The target is a pyridoxamine 5'-phosphate oxidase N-terminal domain-containing protein from a Betaproteobacteria bacterium.

Target sequence: MKEPSAARAAELLRRCKVAALGTVHHGAPSVSMVPYAIIEDPLAFVVLVSTLSAHTKEMLEDPNVALMIMEPETGTKPPHTLARVSMQGRAEPISQGDPRFGAARAAYSARFPDMVGLFELGDFTLFAIAPATVRVIAGFAQAASITPASIARSVRHAGQ

Starting minibinder: MSERKRRLLDGFQSVADILMEALVDEILKAEGEEKEELKRRYRAFVVEVRLYSFVFQSAEDITKEAVEYALRKLAKLLPKEPNVDFRVEE

The predicted pose of the binder on its target:
Amino acid sequence: MKEPSAARAAELLRRCKVAALGTVHHGAPSVSMVPYAIIEDPLAFVVLVSTLSAHTKEMLEDPNVALMIMEPETGTKPPHTLARVSMQGRAEPISQGDPRFGAARAAYSARFPDMVGLFELGDFTLFAIAPATVRVIAGFAQAASITPASIARSVRHAGQ
Amino acid sequence: MSERKRRLLDGFQSVADILMEALVDEILKAEGEEKEELKRRYRAFVVEVRLYSFVFQSAEDITKEAVEYALRKLAKLLPKEPNVDFRVEE
Repeated sequence: MKEPSAARAAELLRRCKVAALGTVHHGAPSVSMVPYAIIEDPLAFVVLVSTLSAHTKEMLEDPNVALMIMEPETGTKPPHTLARVSMQGRAEPISQGDPRFGAARAAYSARFPDMVGLFELGDFTLFAIAPATVRVIAGFAQAASITPASIARSVRHAGQ
Repeated sequence: MSERKRRLLDGFQSVADILMEALVDEILKAEGEEKEELKRRYRAFVVEVRLYSFVFQSAEDITKEAVEYALRKLAKLLPKEPNVDFRVEE
């Protein structure tokens, strides 16, 4: 795996705050937008979602998900040059008894201080999305498959 | 379950999500007594969505008119009229 691609992926993941979330609905793909935070050891993408929402019900029925994080499209560069990270992974709820709960809540709250009130509503649940496959497109003609371990190392390094 | 019923259930879900997000946004912006009143409305909203979902899922058949009526009733829990299309596709 190329270290520069993993480093560029990690930088994008740390900088961006929203992802496209792919879920399965009756055997067909569904796509929604979610804000996300990052927790480490192990690496996971944390989302805060209502049990009323379609994507939450879909993740509970089938934990196989995809995430895509892309740099903002501003109209200033060709579409195929936009940096992006695509991944497949599995989603699981993080209950208050989960040893990751404290870290996940803290990471989400730090990234989205205006959304901390959601924890008071009773139907919002944290989910962890653990990556299984990761592909990075860093620009035109720059694509790489990266292991979860490599991206986790790069994310840890970038957070220092 | 028929394709028509499935499409109506999906339509209900889609619009209910929009209404839920609008109400949540109002809660996050509000303070004091207004925020607490909105939280009570949100609690009622959650109960009503769950009840409508159960009723529609359990019924042998459902109508576009029943779904749209339910959505308009849910919208009354918002503090101001939402800018949303309540029509669903069957």

Every structure and binding outcome here was predicted by computation, and none was measured.

## Design 1

The first replacements were R43→W + F45→I, in the binder's second helix. R43 had no stable contact, while F45 lay against the target's L52. The modelled interaction got much weaker, and the starting sequence remained the working design. No reliable binding arrangement emerged, so either the added tryptophan bulk or the lost phenyl ring could have been responsible.

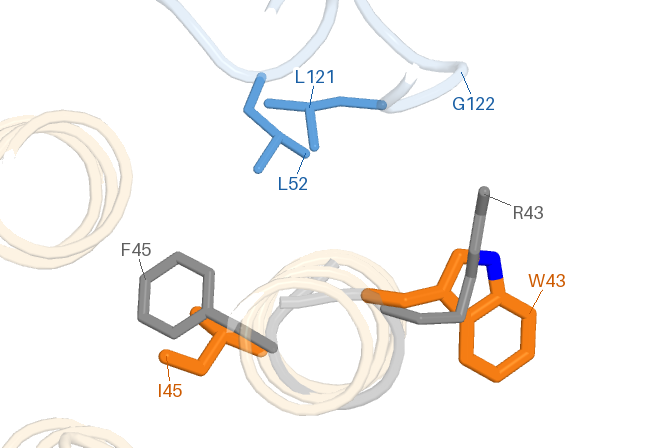
R43→W + F45→I overlaid on the earlier pose near target L52, L121 and G122, with old side chains gray, new ones orange and target residues blue. Throughout, dashed lines are the polar contacts of just the one model drawn; some don't hold up in repeat predictions, and the text doesn't count them.

## Design 2

Y42→D + V46→A also changed the second helix. Y42 had rested against target L121 and D123, hydrogen-bonding to the latter, and V46 had touched target L52. This design was predicted to bind far worse and could not be placed with confidence. Both replacements removed nonpolar surface, and the aspartate may also have been repelled by D123.

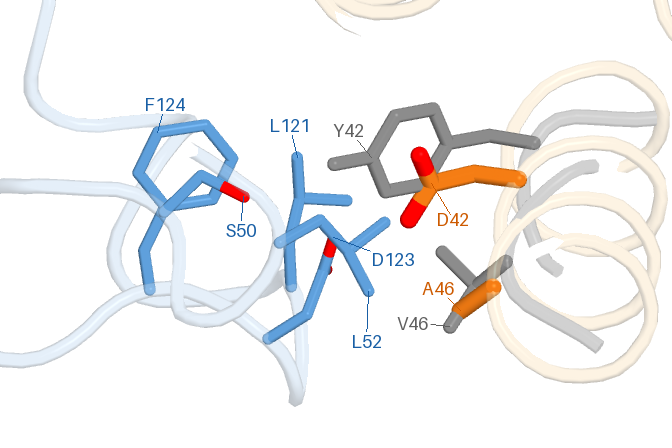
Y42→D + V46→A with target S50, L52, L121, D123 and F124.

## Design 3

D25→S + D61→S replaced aspartates in the binder's first helix and a loop, neither in regular contact with the target. The pair was predicted to strengthen binding, and this became the working design. Neither serine engaged the target, so contacts did not explain the gain. Shedding negative charge might have eased the approach to the target's acidic D114, E120 and D123.

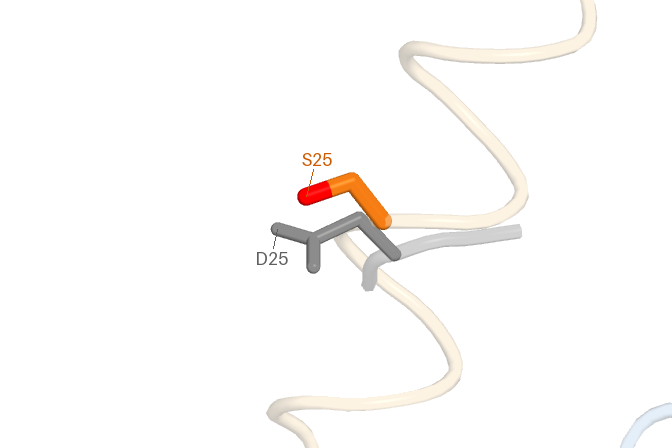
D25→S, with no target residue near enough to be drawn.

## Design 4

F45→Q exchanged the binder's ring beside target L52 for a polar amide. It came out behind the working design in the prediction. The glutamine made no lasting contact, and binder M20 and R50 shifted toward L52, leaving target S50 and T51 respectively. The leucine was probably better served by a hydrophobic neighbor.

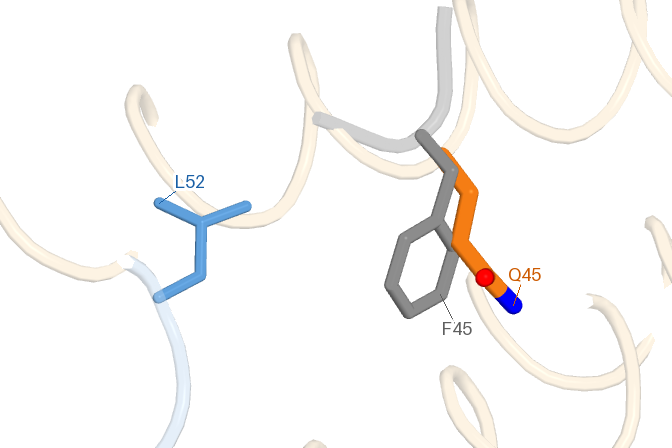
F45→Q beside target L52.

## Design 5

D10→N + V46→S altered both helices, where D10 had hydrogen-bonded to target H25 and V46 had covered part of target L52. The result was expected to be a much weaker binder. N10 let go of H25, and binder R6 left target H26. S46 traded L52 for a hydrogen bond to target D123, and binder Y42 gained one to target S50. The new polar contacts apparently could not offset the losses, though the two replacements' effects were inseparable.

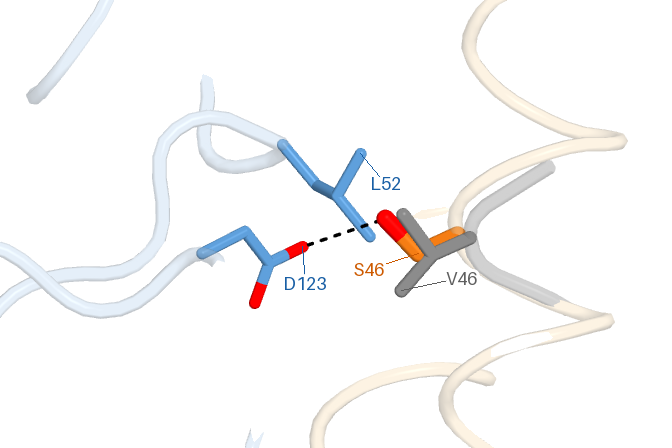
V46→S with target L52 and D123.

## Design 6

Next came Y42→M + R43→H, replacing the binder's tyrosine against target L121 and D123 and its unengaged neighbor. Predicted binding weakened sharply, and the model settled on no dependable complex. Methionine offers neither a flat ring nor a hydroxyl for D123, a plausible cause, although the histidine may have contributed.

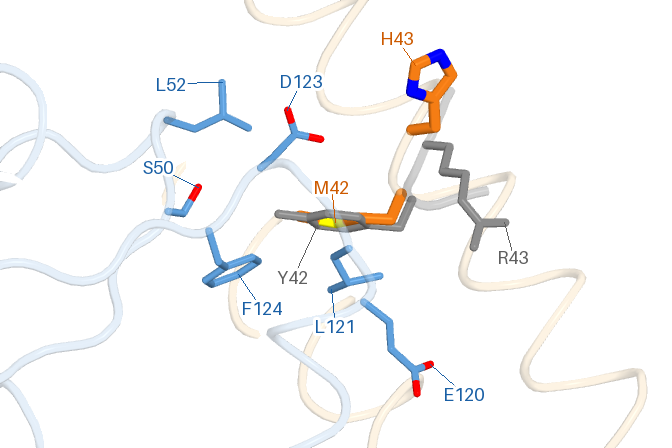
Y42→M + R43→H with target S50, L52, E120, L121, D123 and F124.

## Design 7

Q13→Y changed a first-helix residue that had hydrogen-bonded to the target's L52 backbone and K57, while nestling against A54 and K57. This replacement alone was predicted to weaken binding greatly. Tyrosine only leaned on K57, and binder D17 lost its bond to the A54 backbone. Glutamine's slim amide can both donate and accept hydrogen bonds, and the rigid ring probably could not match its geometry.

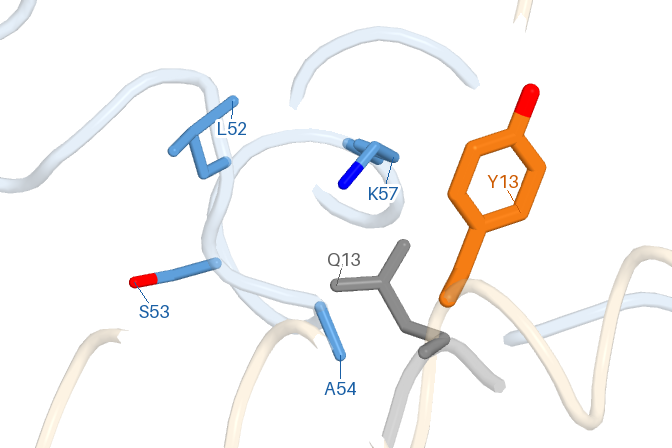
Q13→Y with target L52, S53, A54 and K57.

## Design 8

M20→K put a positive charge midway along the first helix, where methionine had touched target S50. The design came out far behind in the prediction. Lysine left S50, meeting target L52 and hydrogen-bonding to target S53, while binder R6 and D10 lost target H26 and H25. This suggested that accommodating it had shifted the helix, at a cost the new bond did not repay.

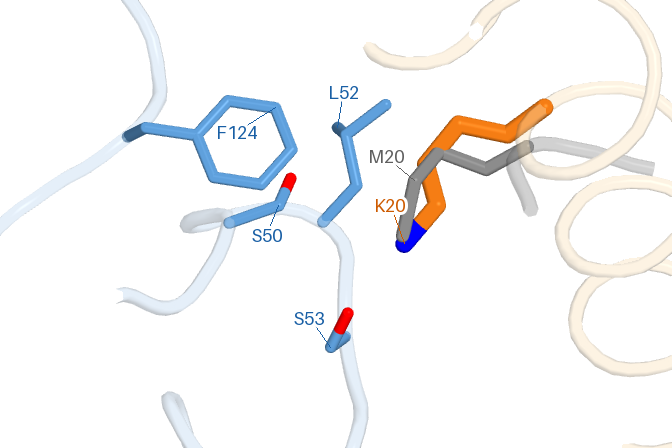
M20→K with target S50, L52, S53 and F124.

## Design 9

D17→K + V24→A stayed on the first helix. D17 had contacted target S53 and the A54 backbone, and V24 had sat against target F124. The modelled interaction became far weaker, with no trustworthy placement. Lysine cannot accept a backbone hydrogen bond as aspartate can, and alanine would cover less of F124; either might have mattered.

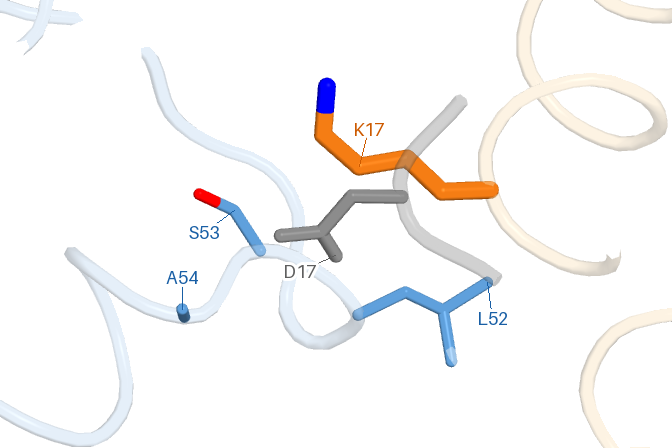
D17→K with target L52, S53 and A54.

## Design 10

Y42→N + V46→Y removed the binder's ring beside target L121 and D123 and introduced one a turn along, where valine had met target L52. The design was predicted to bind much worse. N42 still hydrogen-bonded to D123 but lost the packing, Y46 touched L52 and D123, and binder R50 released target T51. The hydrogen bond alone seemed a poor substitute for Y42, though Y46 may also have crowded the site.

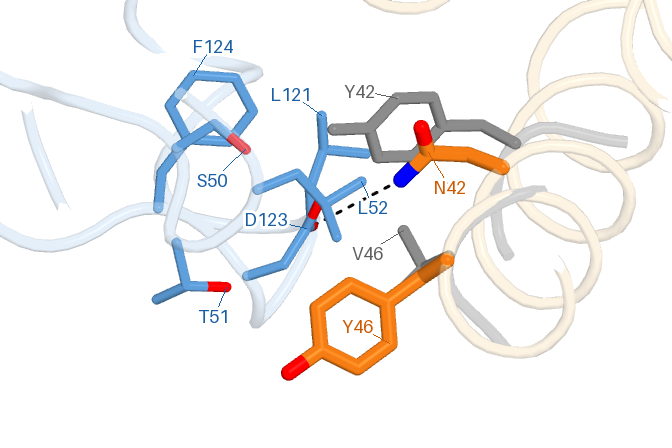
Y42→N + V46→Y with target S50, T51, L52, L121, D123 and F124.

## Design 11

D17→Y replaced just the binder's aspartate at target S53 and the A54 backbone. It was expected to be a far weaker binder. The ring lay against target L52 and S53, but the A54 bond vanished, along with binder Q13's bond to L52 and the contacts with target H25 and H26. Aspartate's short carboxylate probably suited the backbone NH at the start of this target helix, where a ring could not stand in.

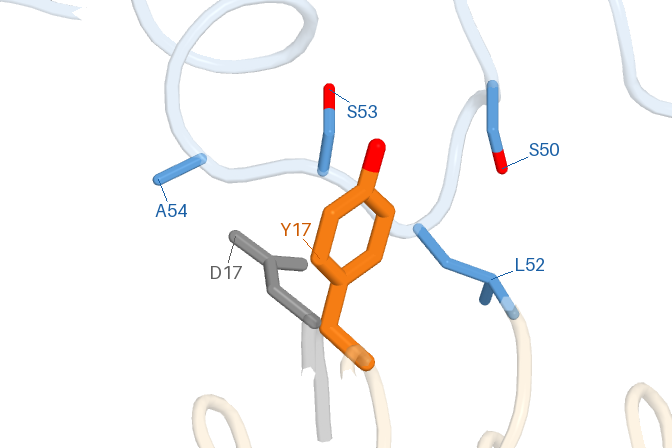
D17→Y with target S50, L52, S53 and A54.

## Design 12

K39→E + R50→M changed the second helix, where K39 had formed a salt bridge with target E120 and R50 a hydrogen bond with target T51. Together they were predicted to weaken binding severely, leaving the binder's position uncertain. Glutamate facing E120 would turn attraction into repulsion, a likely cause, but methionine also could not replace arginine's hydrogen bonding.

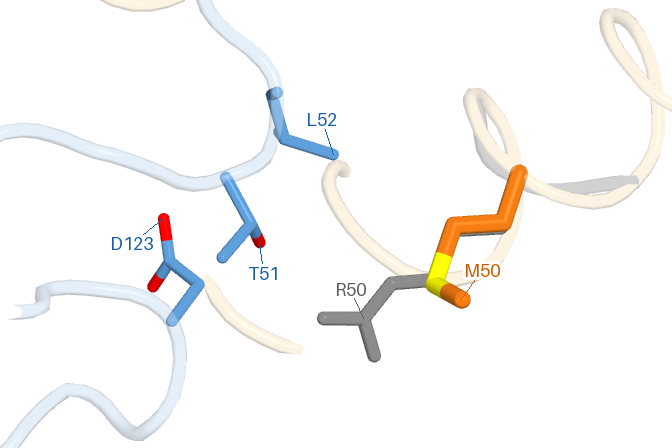
R50→M overlaid on the earlier pose near target T51, L52 and D123.

## Design 13

A16→Q lengthened a first-helix residue that had made no consistent target contact. The modelled interaction got stronger, and the replacement joined S25 and S61 in the working design. Q16 hydrogen-bonded to the target's L52 backbone, and no other contact was lost. The amide likely reinforced the hold that binder Q13 already had on this loop.

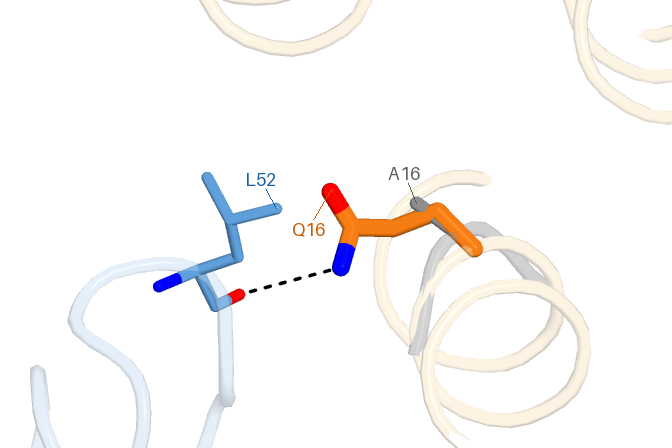
A16→Q beside target L52.

## Design 14

D10→R + F45→D replaced the binder's partners for target H25 and L52, respectively. This came out behind the new working design in the prediction. Neither new side chain held a contact, binder R6 again left target H26, and binder M20 moved from target S50 to L52. Arginine presumably could not mimic aspartate at the histidine, and a carboxylate offered little to the leucine.

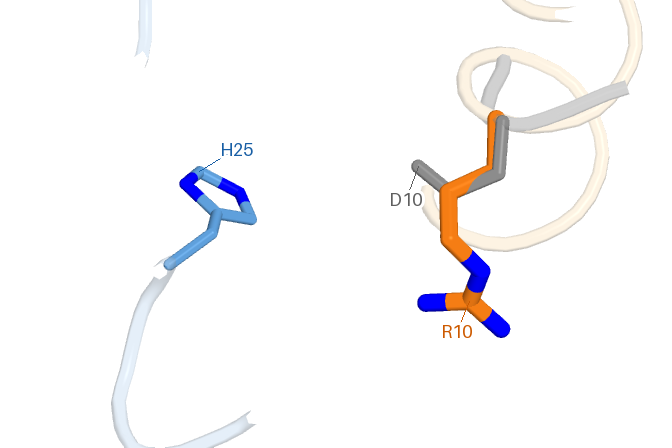
D10→R beside target H25.

## Design 15

V15→I + M20→R changed the first helix, where V15 had made no steady contact and M20 had touched target S50. The design was predicted to bind better and became the working design. I15 remained unengaged, whereas R20 lay along target S50, L52 and S53. Binder F45 and R50 gave up target L52 and T51. Unlike lysine, arginine retained S50, so its broad, flat end may have mattered more than its charge. Still, I15 could have contributed, and Q16 had been absent when lysine was tried.

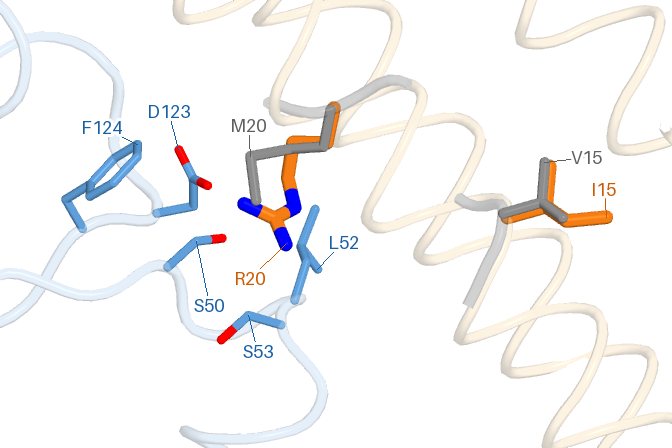
M20→R + V15→I with target S50, L52, S53, D123 and F124.

## What the target wants

Design 15 was the best overall, carrying V15→I + A16→Q + M20→R + D25→S + D61→S. It had a confidently modelled interface and was predicted to bind far better than the start.

Final sequence: MSERKRRLLDGFQSIQDILREALVSEILKAEGEEKEELKRRYRAFVVEVRLYSFVFQSAESITKEAVEYALRKLAKLLPKEPNVDFRVEE

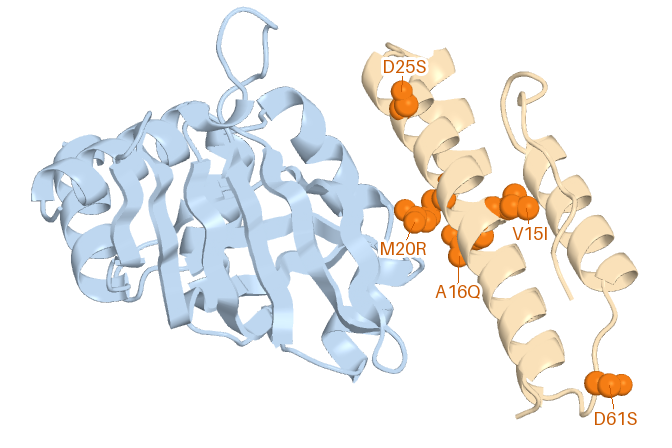
The final complex, with the target pale blue, the binder pale orange and side chains differing from the start as orange spheres.

The predictions favored polar side chains that fit the target's backbone: glutamines at binder positions 13 and 16 for L52, and aspartate at 17 for A54. Beside them, arginine at 20, introduced with I15, spanned target S50, L52 and S53. Binder R6 and D10 held target H26 and H25 at one edge.

The favored designs also covered the target's nonpolar side chains, using binder V46 and V49 for L52, V24 for F124, and I27 and L28 for L121, M115 and L118, although none of these binder residues was changed alone. Binder Y42 combined a ring for target L121 with a hydroxyl for D123, while K39 complemented target E120.

The predictions argued most directly against tyrosine at binder position 13 or 17, lysine at 20 and glutamine at 45, even though F45 had lost its contact by the end. Paired replacements also cautioned against giving up D10, Y42 or V46, or placing acids opposite target E120 and D123.